# Residue by Residue Across a Helical Interface: A Minibinder on a Bacterial Toxin 50 Domain

## The starting design and how it sits

The target is a Bacterial toxin 50 domain-containing protein from Bacteria, and the sequence shown may be only one domain of it. The binder is a minibinder of 89 residues.

Target sequence: MDRKGGETVVGHALQKHAGRNPDIWGKVKGGPDQINQMALKHLQEILDAPGEFHRVKNPRGIEFLEKKLSDGRGVRLNLDGTFKGFIDQ

Starting design: SREEAEEVKRELSRLVDEAVRVKKTDPKRFSSLMEEMARIVAERLKGKPREEREDVLQLLKSLKKKKSREVDPADIEIWVFYVARLLAQ

This is the structural model for those sequences.
Amino acid sequence: MDRKGGETVVGHALQKHAGRNPDIWGKVKGGPDQINQMALKHLQEILDAPGEFHRVKNPRGIEFLEKKLSDGRGVRLNLDGTFKGFIDQ
Amino acid sequence: SREEAEEVKRELSRLVDEAVRVKKTDPKRFSSLMEEMARIVAERLKGKPREEREDVLQLLKSLKKKKSREVDPADIEIWVFYVARLLAQ
Repeated sequence: MDRKGGETVVGHALQKHAGRNPDIWGKVKGGPDQINQMALKHLQEILDAPGEFHRVKNPRGIEFLEKKLSDGRGVRLNLDGTFKGFIDQ
Repeated sequence: SREEAEEVKRELSRLVDEAVRVKKTDPKRFSSLMEEMARIVAERLKGKPREEREDVLQLLKSLKKKKSREVDPADIEIWVFYVARLLAQ
């Protein structure tokens, strides 16, 4: 479900992570549509980059698929193939 | 093959871009684009093992059950990634 103002789940995830780590994600600019497009571009780049997804488990025992690039950007997917969130470090 | 994966990503990318653009305002066109993507993928995957084809097509079927405004564009991109990965094998 899109957020207030038309920001998507993936757009919101970018805005949050870019706020914390602009050196990794860049600064987010513009309205919801621009933010959504920037987020999809980051996702596409992470998915297409060399490297593999790894199964990981959070402290509650919930499993995810996780891929992280050497530039610090990463993504976490639910096991059902849906977007969970961005990761960075 | 890698070439097949790249060809299908380019073909689907145009449809995904349009689907994302219209998902909030034109649900009939969104549905039509999702159906066209399903047709393209079913044809491209004819030579793959049935189980692998069915997993990917089932994921798309789940997306098609949602109202267009409820579909996050990231989930479509992830589905395209799974299709391309299967073709690259």

Structures and outcomes alike are computed here, not measured, so every statement about binding is a prediction.

The modelled interface centres on the binder's helix 4 and the loop just before it. On the target, the site combines helical residues (V9, V10, L40, L43, Q44, L47, D48), the strand residue L77, and loop residues that include T8, F53 and the run D80 to F83. It is largely greasy, with polar groups around it.

In the binder's loop, E70 packs against the target's M1, while the side chain of D72 hydrogen-bonds to the backbone of V9 and V10. Helix 4 then begins. P73 rests on T8 and L40, A74 on V10 and F83, and D75 on T82, with a further hydrogen bond from the D75 side chain to the backbone of F83. Farther along, E77 hydrogen-bonds to Q44, I78 contacts L77 and F83, F81 contacts L47 and F53, and Y82 lies on G81. Away from this helix, three lysines form salt bridges: K9 with D48 and K23 with D2, both from helix 1, and K24 with D33, from a loop.

Each step below makes one or more replacements in the parent, the best design so far.

## The loop and the first turn of helix 4

The first step combines R69I in the loop with P73W, A74G and D75K at the start of helix 4. The variant is far less likely to bind than the parent, by the model, and the parent stays. R69 makes only slight contact with M1 and D2, but the other three residues all hold the target in the parent. The model finds no reliable placement for the variant, so its new contacts cannot be read. One plausible factor is D75K, which reverses a charge where an acid had been hydrogen-bonding, though the four replacements cannot be separated.

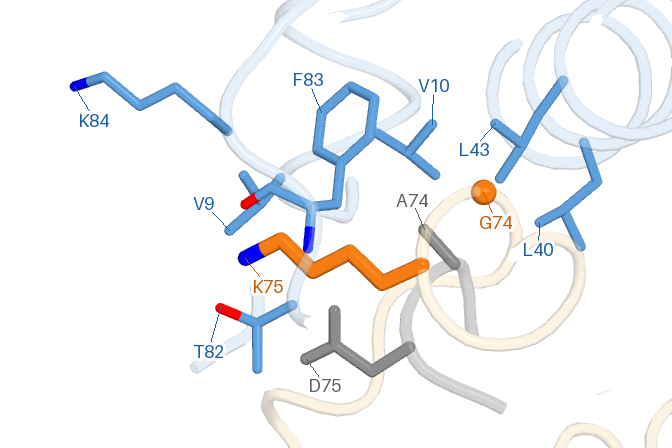
Close-up of A74G and D75K, with the variant laid onto the earlier design's pose, near the target's V10, L40, T82 and F83; the old side chains are gray, the new ones orange and the target's residues blue. Dashes in these pictures mark polar contacts in a single prediction; the text counts only contacts that most of the models share.

The next step pairs D72L in the loop with E77S in helix 4. The result is expected to be a much weaker binder, and it is set aside. L72 still packs on V9, but the hydrogen bonds to the backbone of V9 and V10 are gone. S77 keeps only slight contact with Q44 and L47. Contacts made by K23, E70 and P73 also fall away in part or whole. Leucine's side chain cannot hydrogen-bond, which probably matters here, although the pair does not show how much each replacement costs.

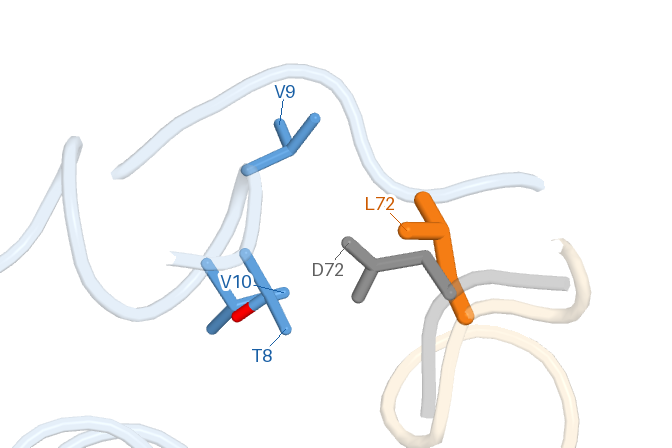
Close-up of D72L beside the target's T8, V9 and V10.

A single replacement follows, A74I, on the first turn of helix 4. By the model it is far less likely to bind, and the parent is kept. In the parent, the small A74 fits against V10 and F83. With isoleucine, the predicted complex no longer settles into a trustworthy arrangement. The likely reason is size: the side chain is greasy, as its surroundings are, but larger than the alanine it replaces.

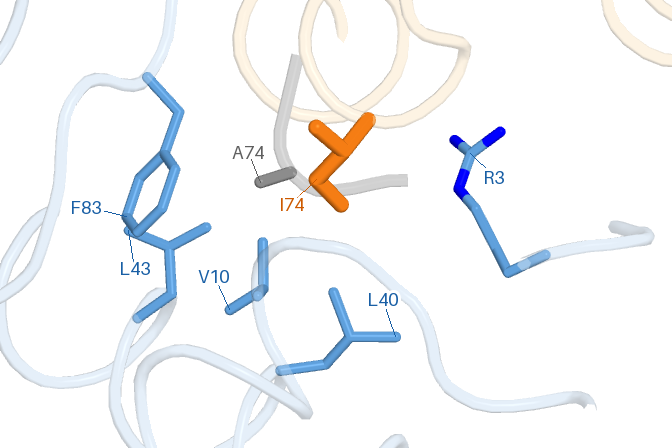
Close-up of A74I near the target's V10, L40, L43 and F83.

## Helix 4, helix 1 and the loop again

F81Y changes an aromatic residue farther along helix 4. The variant is expected to bind about as well as the parent, which therefore stays in place. Both side chains pack on L47 and F53. Tyrosine keeps the aromatic ring and adds a hydroxyl, so the retained contacts plausibly account for the even result.

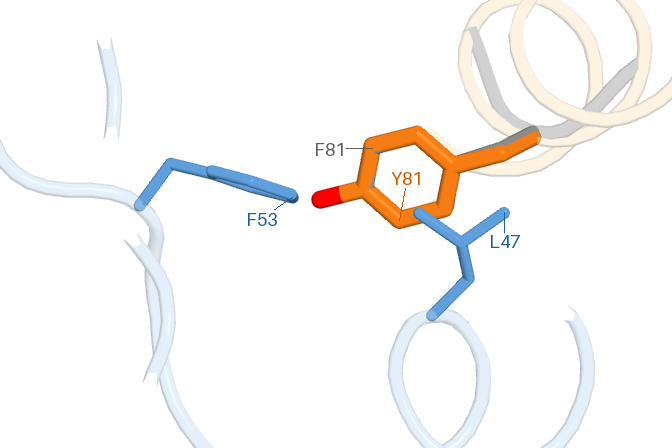
Close-up of F81Y against the target's L47 and F53.

K9H moves to helix 1. It is predicted to be a weaker binder, by a plain rather than a large margin, and is not carried forward. K9 forms a salt bridge with the target's D48, whereas H9 has only slight contact with it. V20 gains packing on L40, but this does not appear to compensate. Histidine is shorter than lysine and often uncharged, which suits an acidic partner less well.

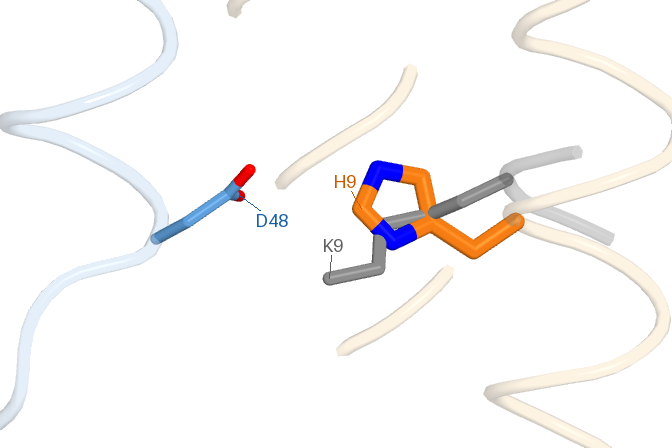
Close-up of K9H beside the target's D48.

D72W returns to the loop, this time as a lone replacement. The model rates it far less likely to bind, and D72 remains. W72 does pack on V9 and F83, so greasy contact is not lacking. What disappears is the hydrogen bonding to the backbone of V9 and V10. The inference is that extra aromatic surface does not repay the loss of those polar contacts.

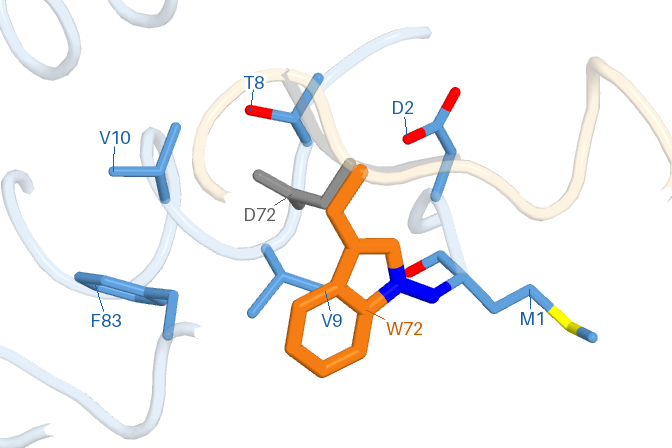
Close-up of D72W near the target's D2, V9, V10 and F83.

E77G strips the side chain from a position in helix 4. Its predicted binding is about the same as the parent's, and the parent is retained. E77 had hydrogen-bonded to Q44 and packed on it; G77 has only slight contact with L47. Elsewhere, the backbone of R69 gains a hydrogen bond with the backbone of D2. The even outcome suggests that the E77 contact contributes little in the model.

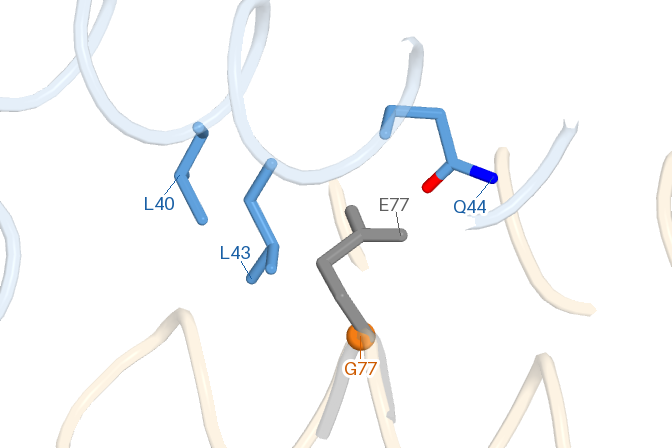
Close-up of E77G near the target's L40, L43 and Q44.

## The middle of helix 4

I78E places an acid where helix 4 carries a greasy side chain. The variant is expected to be a far weaker binder, and I78 stays. In the parent, I78 packs on L77 and F83; for the variant, the model offers no dependable pose from which to read contacts. A charged group is probably poorly suited to these greasy neighbours.

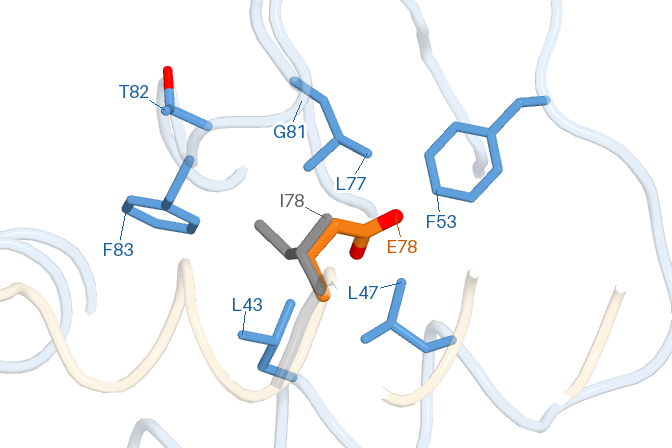
Close-up of I78E, with the variant laid onto the earlier design's pose, near the target's L43, L77 and F83.

Y82F removes only a hydroxyl, also on helix 4. Little changes in the prediction: the variant is about as likely to bind as the parent, which is kept. Y82 packs on G81, while F82 packs on L77, and I78 gains contact with L43. One contact seems to stand in for another, and an aromatic ring is present in both cases.

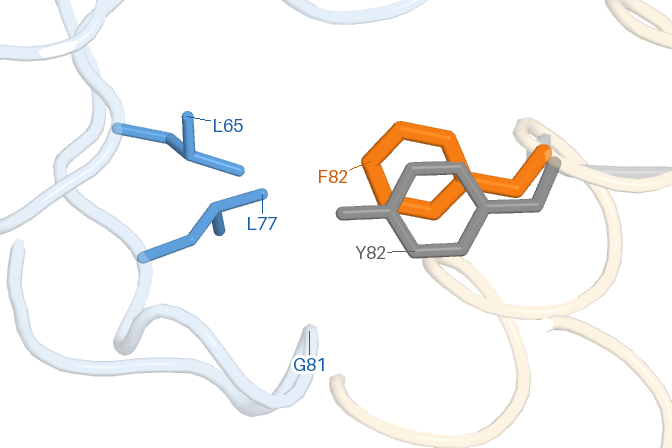
Close-up of Y82F near the target's L65, L77 and G81.

A74W puts a large aromatic residue at the position where isoleucine was tried. This variant, too, is far less likely to bind, by the model, so alanine remains. The packing of A74 on V10 and F83 has no readable counterpart, because the model reaches no firm placement. Like A74I, this single replacement points to a limit on size at residue 74.

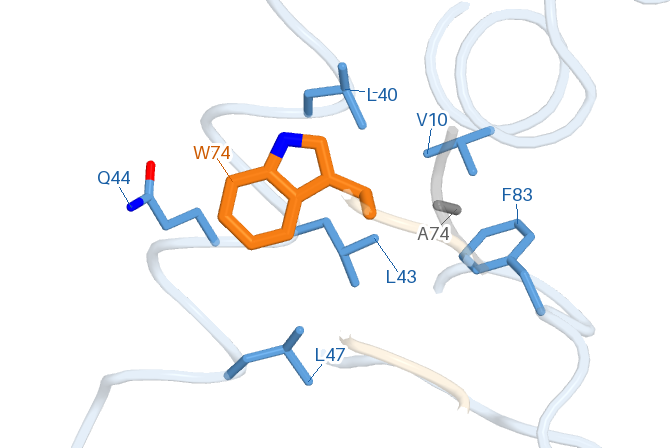
Close-up of A74W near the target's V10, L40, L43 and F83.

## Helix 3, the loops and helix 4

E51R reverses a charge on helix 3. The variant is expected to be a stronger binder, and it becomes the new parent, carrying R51 forward. Neither E51 nor R51 has a steady contact with the target. The backbone of R69 does gain a hydrogen bond with the backbone of D2, but the same gain accompanied E77G without any predicted benefit. The contacts therefore leave the improvement unexplained.

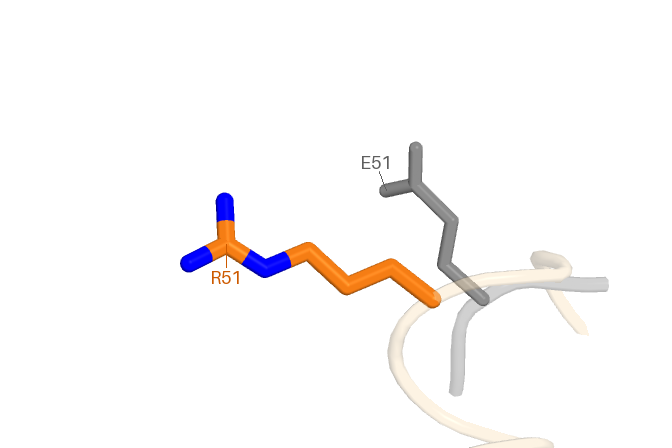
Close-up of E51R, where no target residue is close enough to be drawn.

Against this new parent, one step combines K24G and T25S in a loop with P73V and D75E at the start of helix 4. It is predicted to be a much weaker binder, and none of the four is kept. K24 had its salt bridge with D33, P73 its packing on T8 and L40, and D75 its contacts with T82 and F83; T25 had no steady contact. The variant's pose is too uncertain to show what replaces them. Glycine cannot form the K24 salt bridge, but the combined result does not identify a main cause.

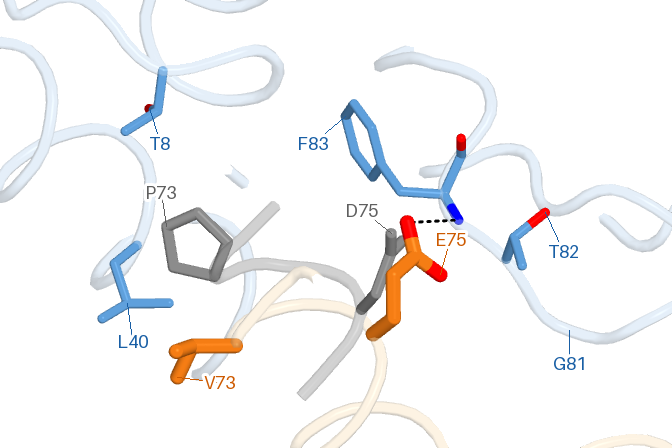
Close-up of P73V and D75E near the target's T8, L40, T82 and F83.

Another group joins D17S in helix 1, P49E in a loop, D72F in the loop before helix 4, and A74D on that helix. By the model, the variant is far less likely to bind, and the parent is unchanged. D17 and P49 have no steady target contact, while D72 and A74 sit directly on V9, V10 and F83. No confident arrangement emerges for the variant. Phenylalanine cannot supply the side-chain hydrogen bonds of D72, and this may contribute, but no replacement is isolated.

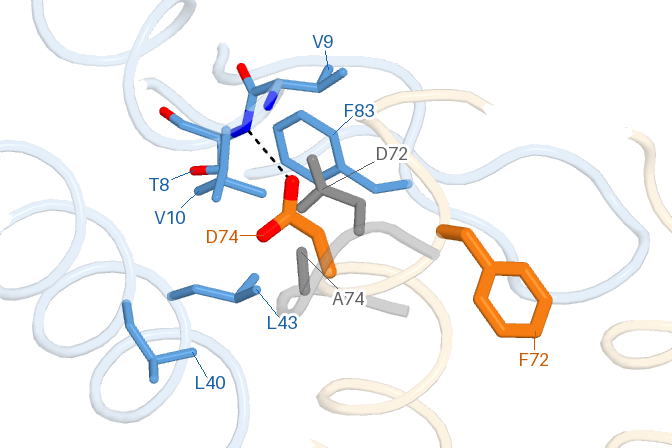
Close-up of D72F and A74D near the target's V9, V10, L40 and F83.

K9L, R69K, V71I and I78W come together next, spanning helix 1, the loop and helix 4. The outcome is a much weaker predicted binder, and all four are dropped. The parent's K9 salt bridge with D48, R69 contacts with M1 and D2, and I78 packing on L77 and F83 cannot be traced in the variant, whose placement is unreliable; V71 touches D2 only lightly in the parent. Leucine certainly cannot keep a salt bridge, though the share of each replacement remains unknown.

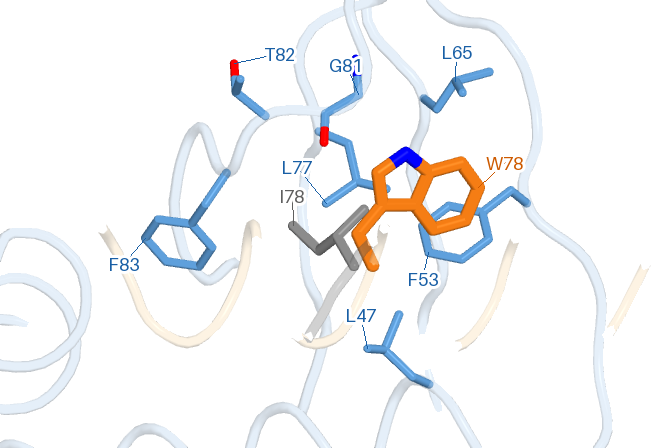
Close-up of I78W, with the variant laid onto the earlier design's pose, near the target's L47, F53, L77 and F83.

Four helix 4 positions change in the following step: P73I, D75N, I78V and F81Y. The variant is expected to be far weaker, and the parent stands. Yet many contacts survive. I73 still packs on T8 and L40, N75 keeps its contacts with T82 and F83, and Y81 remains on L47 and F53. V78 reaches L77 but loses F83, while D72 loses its packing on V9 and its hydrogen bond to that residue's backbone. L59 also leaves G81. The altered D72 contacts may be part of the cause, but the surviving ones do not explain so large a drop.

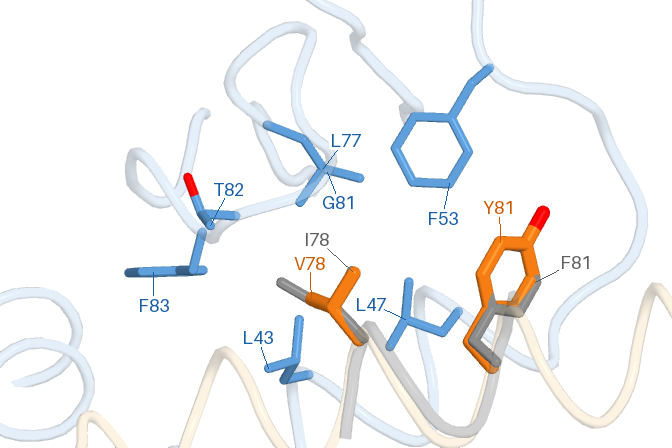
Close-up of I78V and F81Y near the target's L47, F53, L77 and F83.

D72E in the loop is then paired with W79L in helix 4. This variant is more likely to bind than its parent, by the model, so both replacements are carried forward. E72 keeps the hydrogen bonds to the backbone of V9 and V10 and still packs on V9, despite the nearby negative charge of D2. Neither W79 nor L79 has a steady target contact, and L59 loses its packing on G81. Glutamate plausibly works because it preserves the acid, but the gain cannot be assigned to either replacement.

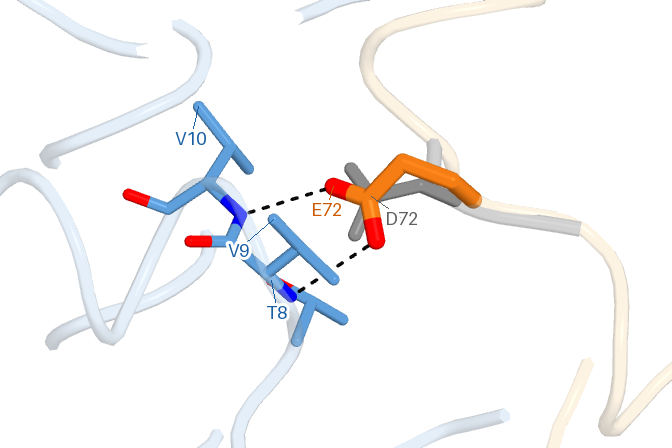
Close-up of D72E beside the target's T8, V9 and V10.

## Helix 4 and the supporting helices

D75Y and E77V change two helix 4 positions in the updated parent. Together they are expected to give a much weaker binder, and neither is adopted. Y75 still packs on T82 but loses the hydrogen bond to the backbone of F83. V77 gives up the hydrogen bond to Q44 while packing on both L43 and Q44. Since E77G had little predicted effect, D75Y is the likelier source of trouble, though neither replacement is tested alone here.

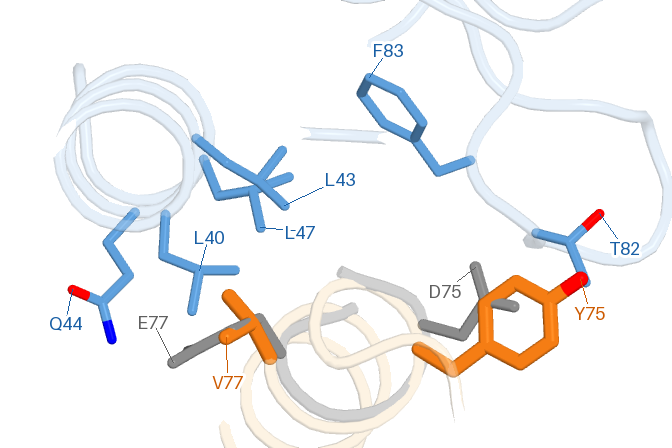
Close-up of D75Y and E77V near the target's L43, Q44, T82 and F83.

E77T revisits that position by itself. The model expects binding about equal to the parent's, so E77 stays for now. Threonine trades the contacts with Q44 for packing on L43. As with E77G, losing the Q44 hydrogen bond brings no clear predicted penalty, perhaps because the new greasy contact offsets it.

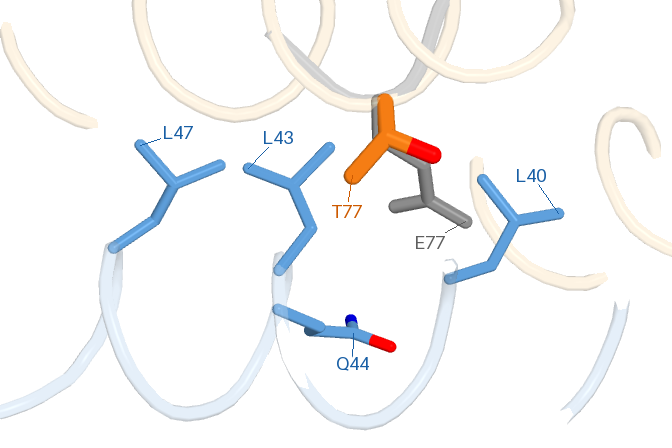
Close-up of E77T near the target's L40, L43, Q44 and L47.

V20I in helix 1, K24D in a loop, L59F in helix 3 and E77L in helix 4 are made together. The variant is expected to be a stronger binder, and all four replacements are retained. I20 still packs on L40. F59 packs on G81 and T82, where L59 had only slight contact, and L77 lies across L40, L43 and Q44. The side chain of Y82 gains a hydrogen bond to the backbone of G81, while I78 exchanges L77 for L43. Against this, K23 loses its salt bridge with D2 and K24 its own with D33. The added greasy contact probably outweighs those losses, but the four contributions cannot be divided.

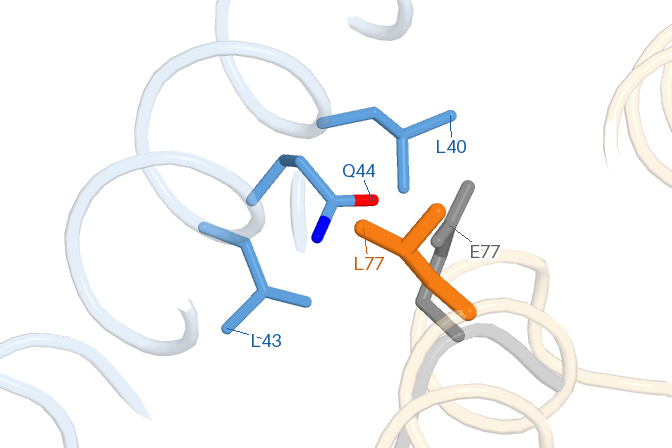
Close-up of E77L near the target's L40, L43 and Q44.

## The resulting interface

This last variant is the best design overall, and it is expected to be a far stronger binder than the starting design. It carries V20I, K24D, E51R, L59F, D72E, E77L and W79L, and the model is confident of its interface.

Final design: SREEAEEVKRELSRLVDEAIRVKDTDPKRFSSLMEEMARIVAERLKGKPRREREDVLQFLKSLKKKKSREVEPADILILVFYVARLLAQ

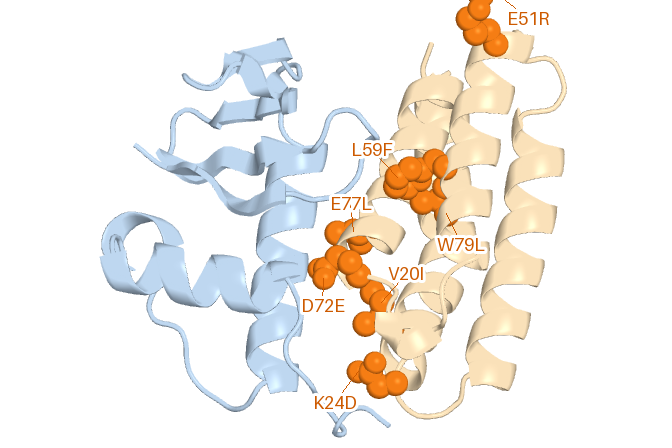
The whole final complex, with the target in pale blue, the binder in pale orange, and the side chains that differ from the start shown as orange spheres.

## What this target wants from a binder

The predictions favor a helix with a greasy face and a few well-placed polar groups. Residue 72 calls for an acid that hydrogen-bonds to the backbone of the target's V9 and V10. Aspartate and glutamate both do so, whereas tryptophan alone, and leucine or phenylalanine in combinations, accompany large predicted losses. Residue 74 favors alanine against V10 and F83; isoleucine and tryptophan each fail alone in the model, while glycine and aspartate are untested by themselves.

At residue 78, isoleucine suits the greasy surroundings and glutamate is to be avoided. Valine and tryptophan there appear only in unsuccessful combinations, so their own effects are open. Residue 81 accepts phenylalanine or tyrosine against L47 and F53, and residue 82 accepts either aromatic near G81. Residue 77 is tolerant: glycine and threonine match glutamate, and leucine, which covers L40 and L43, belongs to a favorable combination.

Proline at 73 and aspartate at 75 are the cautious choices, since every replacement there falls in a much weaker variant, though never alone. Lysine at 9 is favored opposite D48. The salt bridges of K23 and K24 seem less essential, as the best design lacks both. Isoleucine at 20 and phenylalanine at 59 offer useful greasy contact, with their separate value unproven. Finally, arginine at 51 is favored without touching the target, a reminder that contacts do not account for every predicted gain.